The binder, a nanobody, covered a largely helical surface on a recombinase domain-containing protein from Flavobacterium. In this patch, the start of the target chain lay beside a later helix, and exposed leucines and an alanine sat among lysines and other polar side chains. All structures here were computed, and every verdict on binding came from a prediction about the interface, with nothing measured.

Target sequence: MINAALKKKIVTTLGKQYSGKIIEYLNKNGVYNQKGEPYSASSIQNIVGGRKNETVESHILNLLASEQKRLKLLKIKKSKIIKNK

Starting nanobody: QVQLVESGGGLVQAGGSLRLSCAASRSDVRLISIGWYRQAPGKQRELVADIFLEALTDYADSVKGRFTIARDNAKNTAYLQMNSLKPEDTAVYYCNAHDRSNLGEELWGQGTQVTVSS

Computed backbone of the complex, before any changes:
Amino acid sequence: MINAALKKKIVTTLGKQYSGKIIEYLNKNGVYNQKGEPYSASSIQNIVGGRKNETVESHILNLLASEQKRLKLLKIKKSKIIKNK
Amino acid sequence: QVQLVESGGGLVQAGGSLRLSCAASRSDVRLISIGWYRQAPGKQRELVADIFLEALTDYADSVKGRFTIARDNAKNTAYLQMNSLKPEDTAVYYCNAHDRSNLGEELWGQGTQVTVSS
């Protein structure tokens, strides 16, 4: 289950529109609800709020890791431009 | 059973530097986060720094700009570089980590003493 500390990191990494980013990532990875449809925003918000769903939780962690790597690379590129080294 | 093995504490003069290390005892463990808390005598344990997943760092305001946390995921190890140390940094420093398999189950190190003399 996602606790408050992990929810805060989700919002910090993905922003206030985290539900849409999570849904897009799940769709890209072929992860759908039990009806075979995309997860709703309210379902994602419930899971992020503590409703148990181990499959979605694992994909959220993968998305966070991927986004952090992307953001880190952007910072490195900016830093090299500023330092001119 | 996963244990956190800590090293790098000690006595240093104000303005000096120390580097703390924290390593998971098993190479197959995956940690969501790893970091340090500290506790001075008579005070509550407080977050010093942590690193979540790949790169999301959080620092106590009192250490920003002086301390840097990094992790080496290949070695399941985190490092805390502590520069410009002050007497108020004197505390027992505890490594803390959260195991990915149990979605934030806490692990704690034994603690290491850091003493900064004036």
């Amino acid at each position: 289950m996602i606790n408050a500390a992990l929810k805060k990191k989700i919002v910090t990494t993905l922003g206030k529109q985290y539900s849409g980013k999570i849904i897009e990532y799940l769709n890209k990875n072929g992860v759908y609800n039990q009806k075979g449809e995309p997860y709703s925003a309210s379902s994602i918000q419930n899971i992020v709020g503590g409703r148990k769903n181990e499959t979605v939780e694992s994909h959220i962690l993968n998305l966070l890791a991927s986004e952090q790597k992307r953001l880190k690379l952007l910072k490195i590129k900016k830093s090299k431009i500023i330092k001119n080294k | 059973q996963v244990q956190l093995v800590e090293s790098g504490g000690g006595l240093v003069q104000a303005g000096g530097s120390l580097r703390l290390s924290c390593a998971a005892s098993r190479s197959d463990v995956r940690l969501i986060s790893i970091g340090w808390y500290r506790q001075a005598p008579g005070k509550q344990r407080e977050l010093v720094a942590d690193i979540f997943l790949e790169a999301l760092t959080d620092y106590a305001d009192s250490v920003k700009g002086r301390f840097t946390i990094a992790r080496d995921n290949a070695k399941n190890t985190a490092y805390l570089q502590m520069n410009s140390l002050k007497p108020e940094d004197t505390a027992v420093y505890y490594c803390n980590a959260h195991d990915r398999s149990n979605l934030g189950e806490e692990l704690w190190g034994q603690g290491t003493q850091v003493t900064v003399s004036s």

Residues are numbered sequentially along each chain, without an antibody numbering scheme. The nanobody began with its CDR2 loop against target Leu6, Lys9 and the stretch from Leu64 to Lys72, while CDR3 reached Met1, Ile2, Leu61 and Asn62. Each step made substitutions in the baseline, the best design up to that point, and was compared with it.

The first step changed binder Ala55 to Phe and Leu103 to Ile. Ala55, in CDR2, had touched target Lys72 and made a backbone hydrogen bond to Gln68; Leu103, in CDR3, had rested on target Met1 and Ile2. The pair was predicted to improve binding and became the baseline. Phe55 kept the hydrogen bond and lay across Gln68, Lys69 and Lys72, while Ile103 extended its reach to Leu6 and Glu57. Elsewhere, binder Leu53 met Gln68 and binder Asp58 formed a salt bridge with Lys8, though binder Glu54 lost contact with Ala65 and Lys69. More buried nonpolar surface probably helped, but neither substitution could be credited alone.

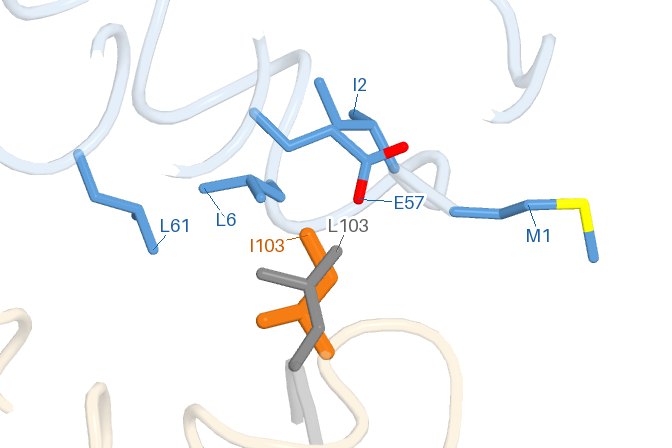
Leu103 to Ile beside target Met1, Ile2, Leu6, Glu57 and Leu61, with the old side chain gray, the new one orange and target residues blue. Here and below, any dashes link polar atoms that lie close in one sampled model; some don't hold up in repeat predictions, and the text doesn't count them.

Next came Phe52 to Ile with Asp58 to Trp, both in CDR2. Phe52 had nestled against target Leu6, Lys9 and Leu64, with a backbone hydrogen bond to Gln68, and Asp58 had paired with target Lys8. Predicted binding was severely impaired, and the variant could not be placed reliably on the target. Losing a broad ring, a charge pair or both could have been responsible.

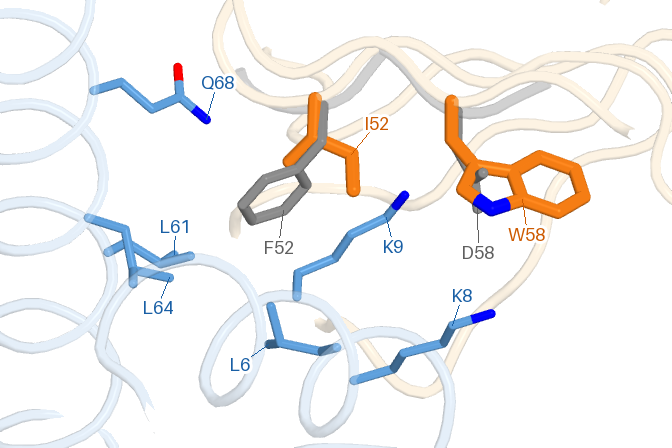
Phe52 to Ile and Asp58 to Trp, overlaid on the baseline pose near target Leu6, Lys8, Lys9 and Leu64.

Binder Ile32, a CDR1 residue in contact with target Leu61, was then changed to Pro. This was predicted to impair binding greatly, and no dependable complex emerged. Proline has less reach than isoleucine, restricts the backbone and lacks an amide hydrogen, so it may have disturbed the loop as well as the hydrophobic contact.

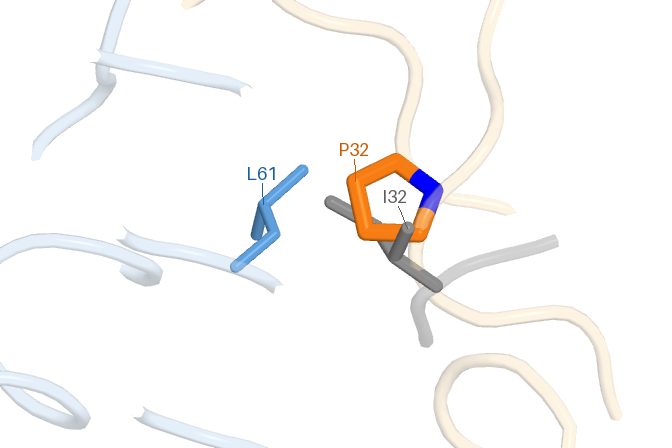
Ile32 to Pro next to target Leu61.

The following step took binder Phe55 to Trp, replacing the ring that spanned target Gln68, Lys69 and Lys72. The prediction was for impaired binding. Trp55 touched Gln68 and hydrogen-bonded to its backbone, but no longer lay on either lysine. A lysine's long hydrocarbon stem makes a useful surface for a ring, and the larger indole apparently could not use those stems in the same way.

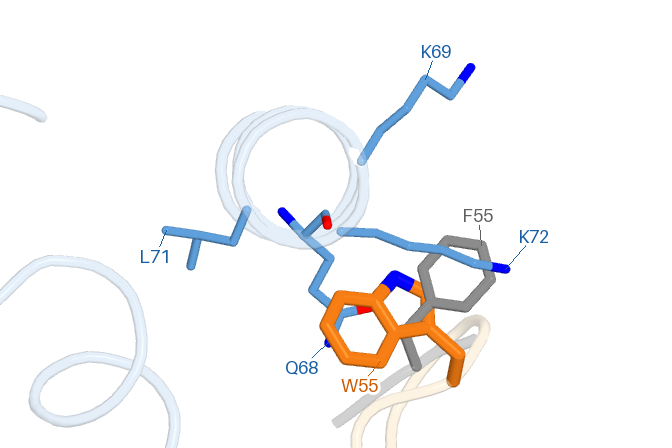
Phe55 to Trp with target Gln68, Lys69, Leu71 and Lys72.

Asp50 to Val was then combined with Ile103 to Met. Asp50, in CDR2, had formed a salt bridge with target Lys9, and Ile103 had covered target Met1, Ile2, Leu6 and Glu57. Together they were predicted to impair binding sharply, leaving the binder's position uncertain. Valine cannot balance a lysine's charge, and methionine is more flexible than isoleucine; either might have mattered.

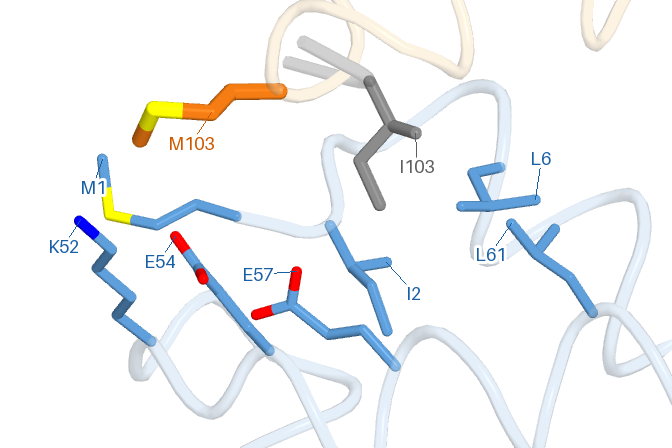
Ile103 to Met, superimposed on the baseline pose near target Met1, Ile2, Leu6 and Glu57.

In CDR2, Leu56 to Ala shortened a side chain that had been resting on target Thr12. Binding was predicted to be impaired. Ala56 only grazed Gln68, and the salt bridge between binder Asp58 and target Lys8 disappeared. The leucine may have helped to seat this part of the loop, which would explain how removing it affected a neighbor.

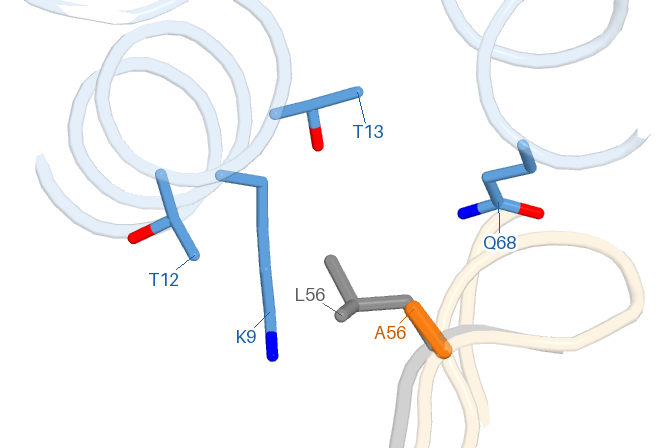
Leu56 to Ala among target Lys9, Thr12, Thr13 and Gln68.

Another step paired Phe52 to Leu with Gly104 to Phe. Phe52 had sat against target Leu6, Lys9 and Leu64, while Gly104, in CDR3, had shared a main-chain hydrogen bond with target Met1. A large impairment of binding was predicted, with no trustworthy arrangement of the two proteins. Leucine lacks the flat face of phenylalanine, and a ring at position 104 could have crowded a close backbone approach, but the effects could not be separated.

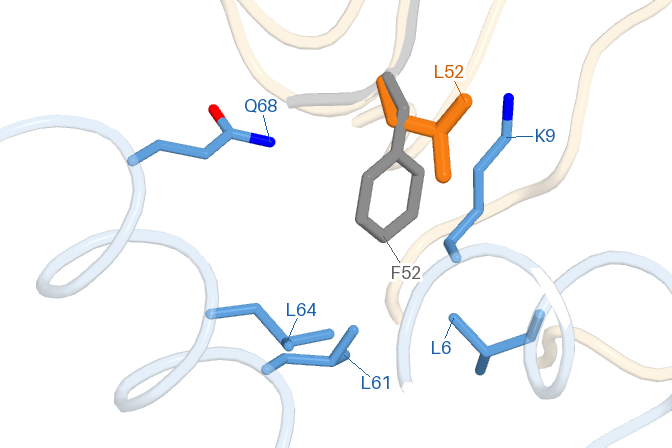
Phe52 to Leu, laid over the baseline pose with target Leu6, Lys9, Leu61, Leu64 and Gln68.

Phe52 to His, made alone, put a smaller, polar ring where the binder had met target Leu6, Lys9 and Leu64. It was predicted to impair binding. The nanobody adopted a different pose, with His52 hydrogen-bonding to the backbone of target Thr13 and touching Leu14 and Gly15. This suggested that the original site needed a hydrophobic side chain and that aromatic character alone was insufficient.

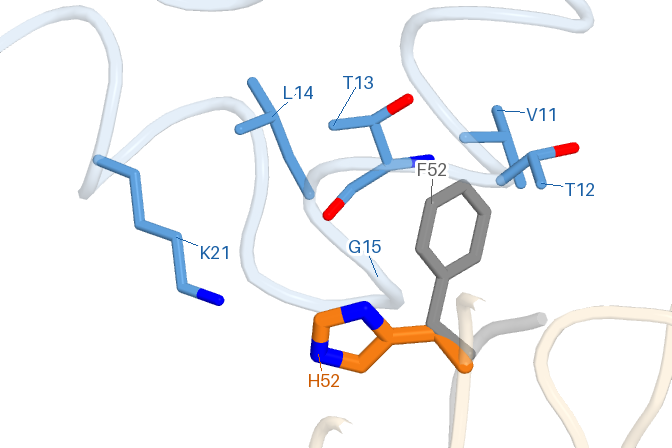
Phe52 to His near target Thr13, Leu14 and Gly15, with the earlier binder superimposed on the new pose.

Phe55 to His and Gly104 to Pro followed. The phenylalanine had covered target Gln68, Lys69 and Lys72, and the glycine had bonded to the backbone of target Met1. The combination was predicted to impair binding heavily and yielded no reliable pose. Histidine offers less nonpolar surface to lysine stems, while proline removes both glycine's flexibility and its backbone hydrogen donor. Either was a plausible cause.

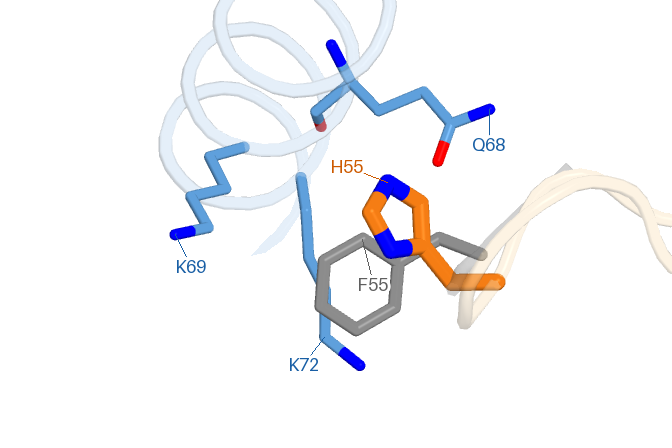
Phe55 to His, overlaid on the baseline pose beside target Gln68, Lys69 and Lys72.

Binder Leu56, the neighbor of target Thr12, was next changed to Phe. Here the prediction indicated impaired binding, and the placement of the nanobody became uncertain. Since alanine had also fallen short, the position seemed to suit leucine's intermediate size, although there were no dependable contacts to confirm this.

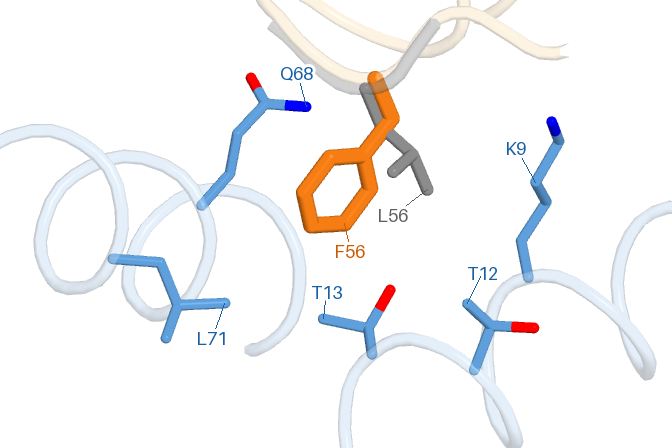
Leu56 to Phe with target Lys9, Thr12, Thr13, Gln68 and Leu71.

Asp58 to Phe was tried with Ile103 to Leu. The first removed the binder's partner for target Lys8, and the second restored the starting residue over target Met1, Ile2, Leu6 and Glu57. Predicted binding was badly impaired, and no convincing complex formed. Leu103 had been compatible with a pose in the starting design, which cast some suspicion on the aromatic at position 58 without isolating its effect.

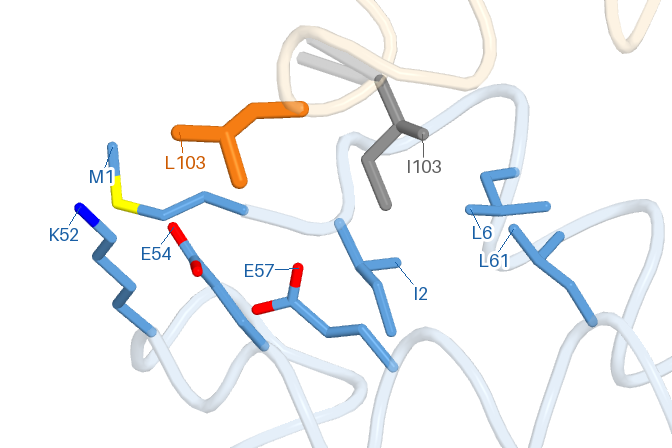
Ile103 to Leu, superimposed on the baseline pose near target Met1, Ile2, Leu6 and Glu57.

Ile32 to Ser and Ile103 to Met then replaced the isoleucine on target Leu61 and the one on target Met1, Ile2, Leu6 and Glu57. They were predicted to impair binding greatly, and the binder found no well-defined position. Small, polar serine would cover a leucine poorly, but Met103 had also been present in an earlier unfavorable pair, so the blame remained unassigned.

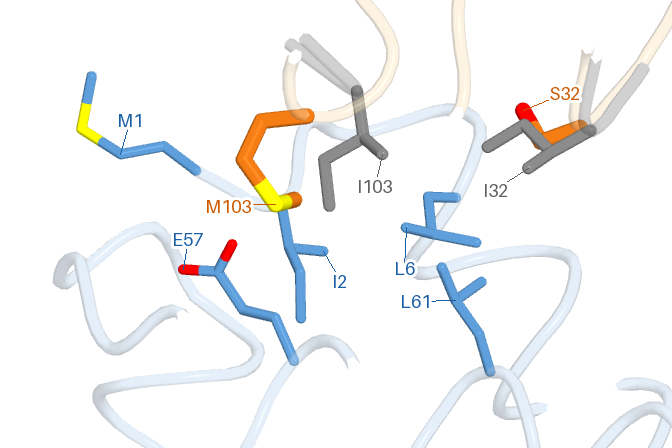
Ile32 to Ser and Ile103 to Met, laid over the baseline pose with target Met1, Ile2, Leu6, Glu57 and Leu61.

The next substitution was binder Glu54 to Leu, in CDR2, where the glutamate's only contact had been a backbone hydrogen bond to target Gln68. It was predicted to improve binding and was carried into the baseline. Leu54 preserved that bond and settled against Ala65 and Lys69, contacts that the glutamate had lost in the first step. A nearby lysine might seem to call for an acid, yet no salt bridge had been seen here. An alanine methyl group and a lysine stem probably made a better match for leucine.

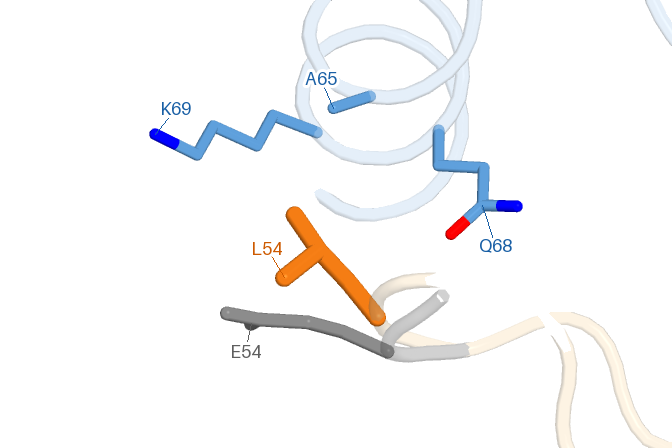
Binder Glu54 to Leu beside target Ala65, Gln68 and Lys69.

In CDR3, His98 to Asp was combined with Ser101 to Arg. His98 had only brushed target Asn3, and Ser101 had made no consistent contact with the target. Improved binding was predicted, and both substitutions joined the baseline. Asp98 still only brushed Asn3, and Arg101 had no stable partner on the target, so their own contacts did not explain the gain. However, binder Ile103 now reached Leu61, and Gly104 made a backbone hydrogen bond to Asn3. One or both substitutions may have acted indirectly by adjusting the loop.

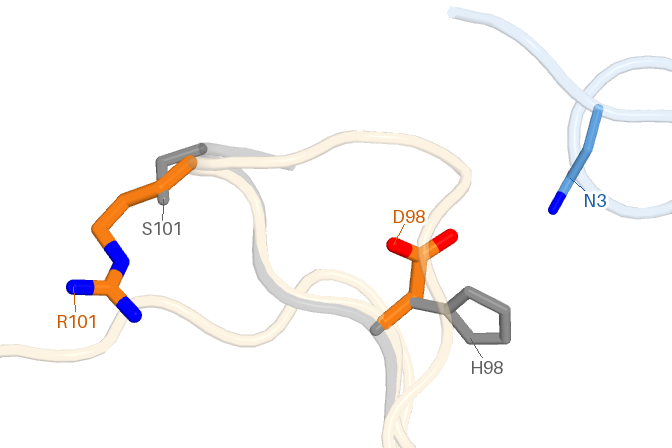
His98 to Asp and Ser101 to Arg, shown with target Asn3.

Phe52 to Glu was then made alongside Leu54 to Ile. Phe52 had packed against target Leu6, Lys9 and Leu64, Leu54 against Ala65 and Lys69, and both had made backbone hydrogen bonds to Gln68. This was predicted to impair binding severely, with no credible pose. Burying a carboxylate between leucines would probably be costly even with Lys9 nearby, though isoleucine's branching close to the backbone could also have disturbed the loop.

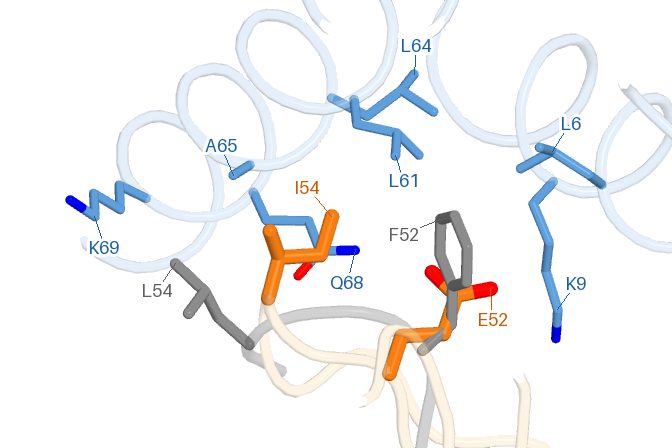
Phe52 to Glu and Leu54 to Ile, overlaid on the baseline pose near target Leu6, Lys9, Leu64, Ala65 and Lys69.

Ile32 to Leu and Leu56 to Ile exchanged two side chains for their isomers. Ile32 had lain on target Leu61, while Leu56 by now made only glancing contact with target Lys9, Thr13 and Gln68. The predicted impairment of binding was large, and the complex could not be modelled with confidence. Size and hydrophobicity were essentially unchanged, so side-chain shape or backbone preference presumably mattered at one or both sites.

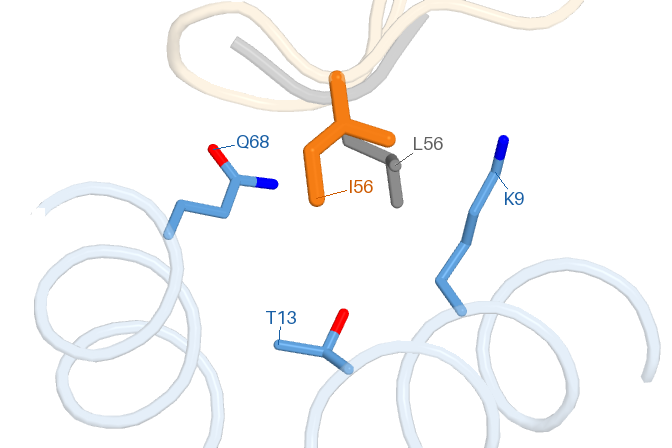
Leu56 to Ile near target Lys9, Thr13 and Gln68.

Phe52 to Met was paired with Leu56 to Glu, replacing the ring on target Leu6, Lys9 and Leu64 and the leucine that skimmed Lys9, Thr13 and Gln68. Binding was predicted to be strongly impaired, and again no reliable pose appeared. Methionine may have been too flexible to stand in for the ring, or glutamate may have unsettled the loop.

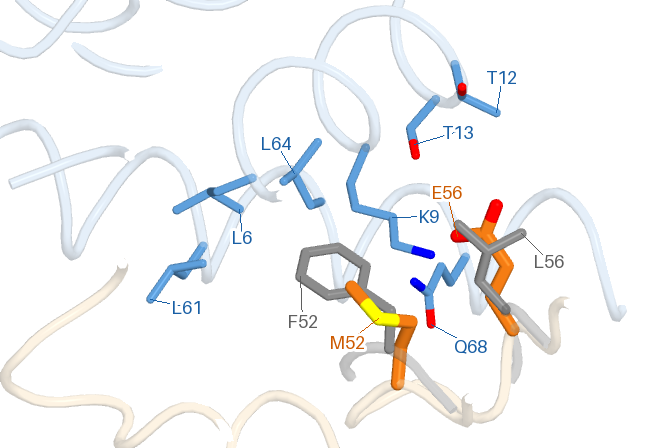
Phe52 to Met and Leu56 to Glu, superimposed on the baseline pose near target Leu6, Lys9, Thr13, Leu64 and Gln68.

The best design overall carried Glu54 to Leu, Ala55 to Phe, His98 to Asp, Ser101 to Arg and Leu103 to Ile. Together these were predicted to improve binding greatly over the start, although confidence in the modelled interface was only moderate.

Final nanobody: QVQLVESGGGLVQAGGSLRLSCAASRSDVRLISIGWYRQAPGKQRELVADIFLLFLTDYADSVKGRFTIARDNAKNTAYLQMNSLKPEDTAVYYCNADDRRNIGEELWGQGTQVTVSS

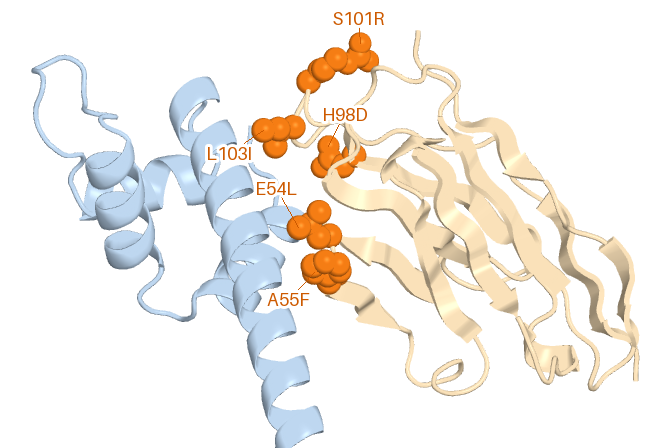
The whole final complex, with the target pale blue, the binder pale orange and side chains that differ from the start as orange spheres.

For this target, the predictions favored a hydrophobic CDR2 supported by a few polar contacts. Binder Phe52 covered target Leu6, Lys9 and Leu64, Leu53 covered Leu64 and Ala65, Leu54 lay on Ala65 and Lys69, and Phe55 spanned Gln68, Lys69 and Lys72. The loop's backbone hydrogen-bonded to Gln68, and binder Asp50 supplied an acid for Lys9. Target Leu61 was met by binder Ile32, Ile103 and Arg100, with the arginine also hydrogen-bonding to target Ser58 and Asn62. The backbones of binder Ile103 and Gly104 held target Met1 and Asn3, and Asp98 and Arg101 were favored as a pair.

Among single substitutions, the predictions argued against proline at binder position 32, histidine at 52, tryptophan at 55, and alanine or phenylalanine at 56. They also disfavored every variant that replaced Asp50, Asp58 or Gly104, although those changes were only tried in pairs. The preferred design covered the target's leucines and lysine stems with nonpolar side chains of closely matched shape, and neither extra bulk nor a chemically similar replacement was a safe substitute for that fit.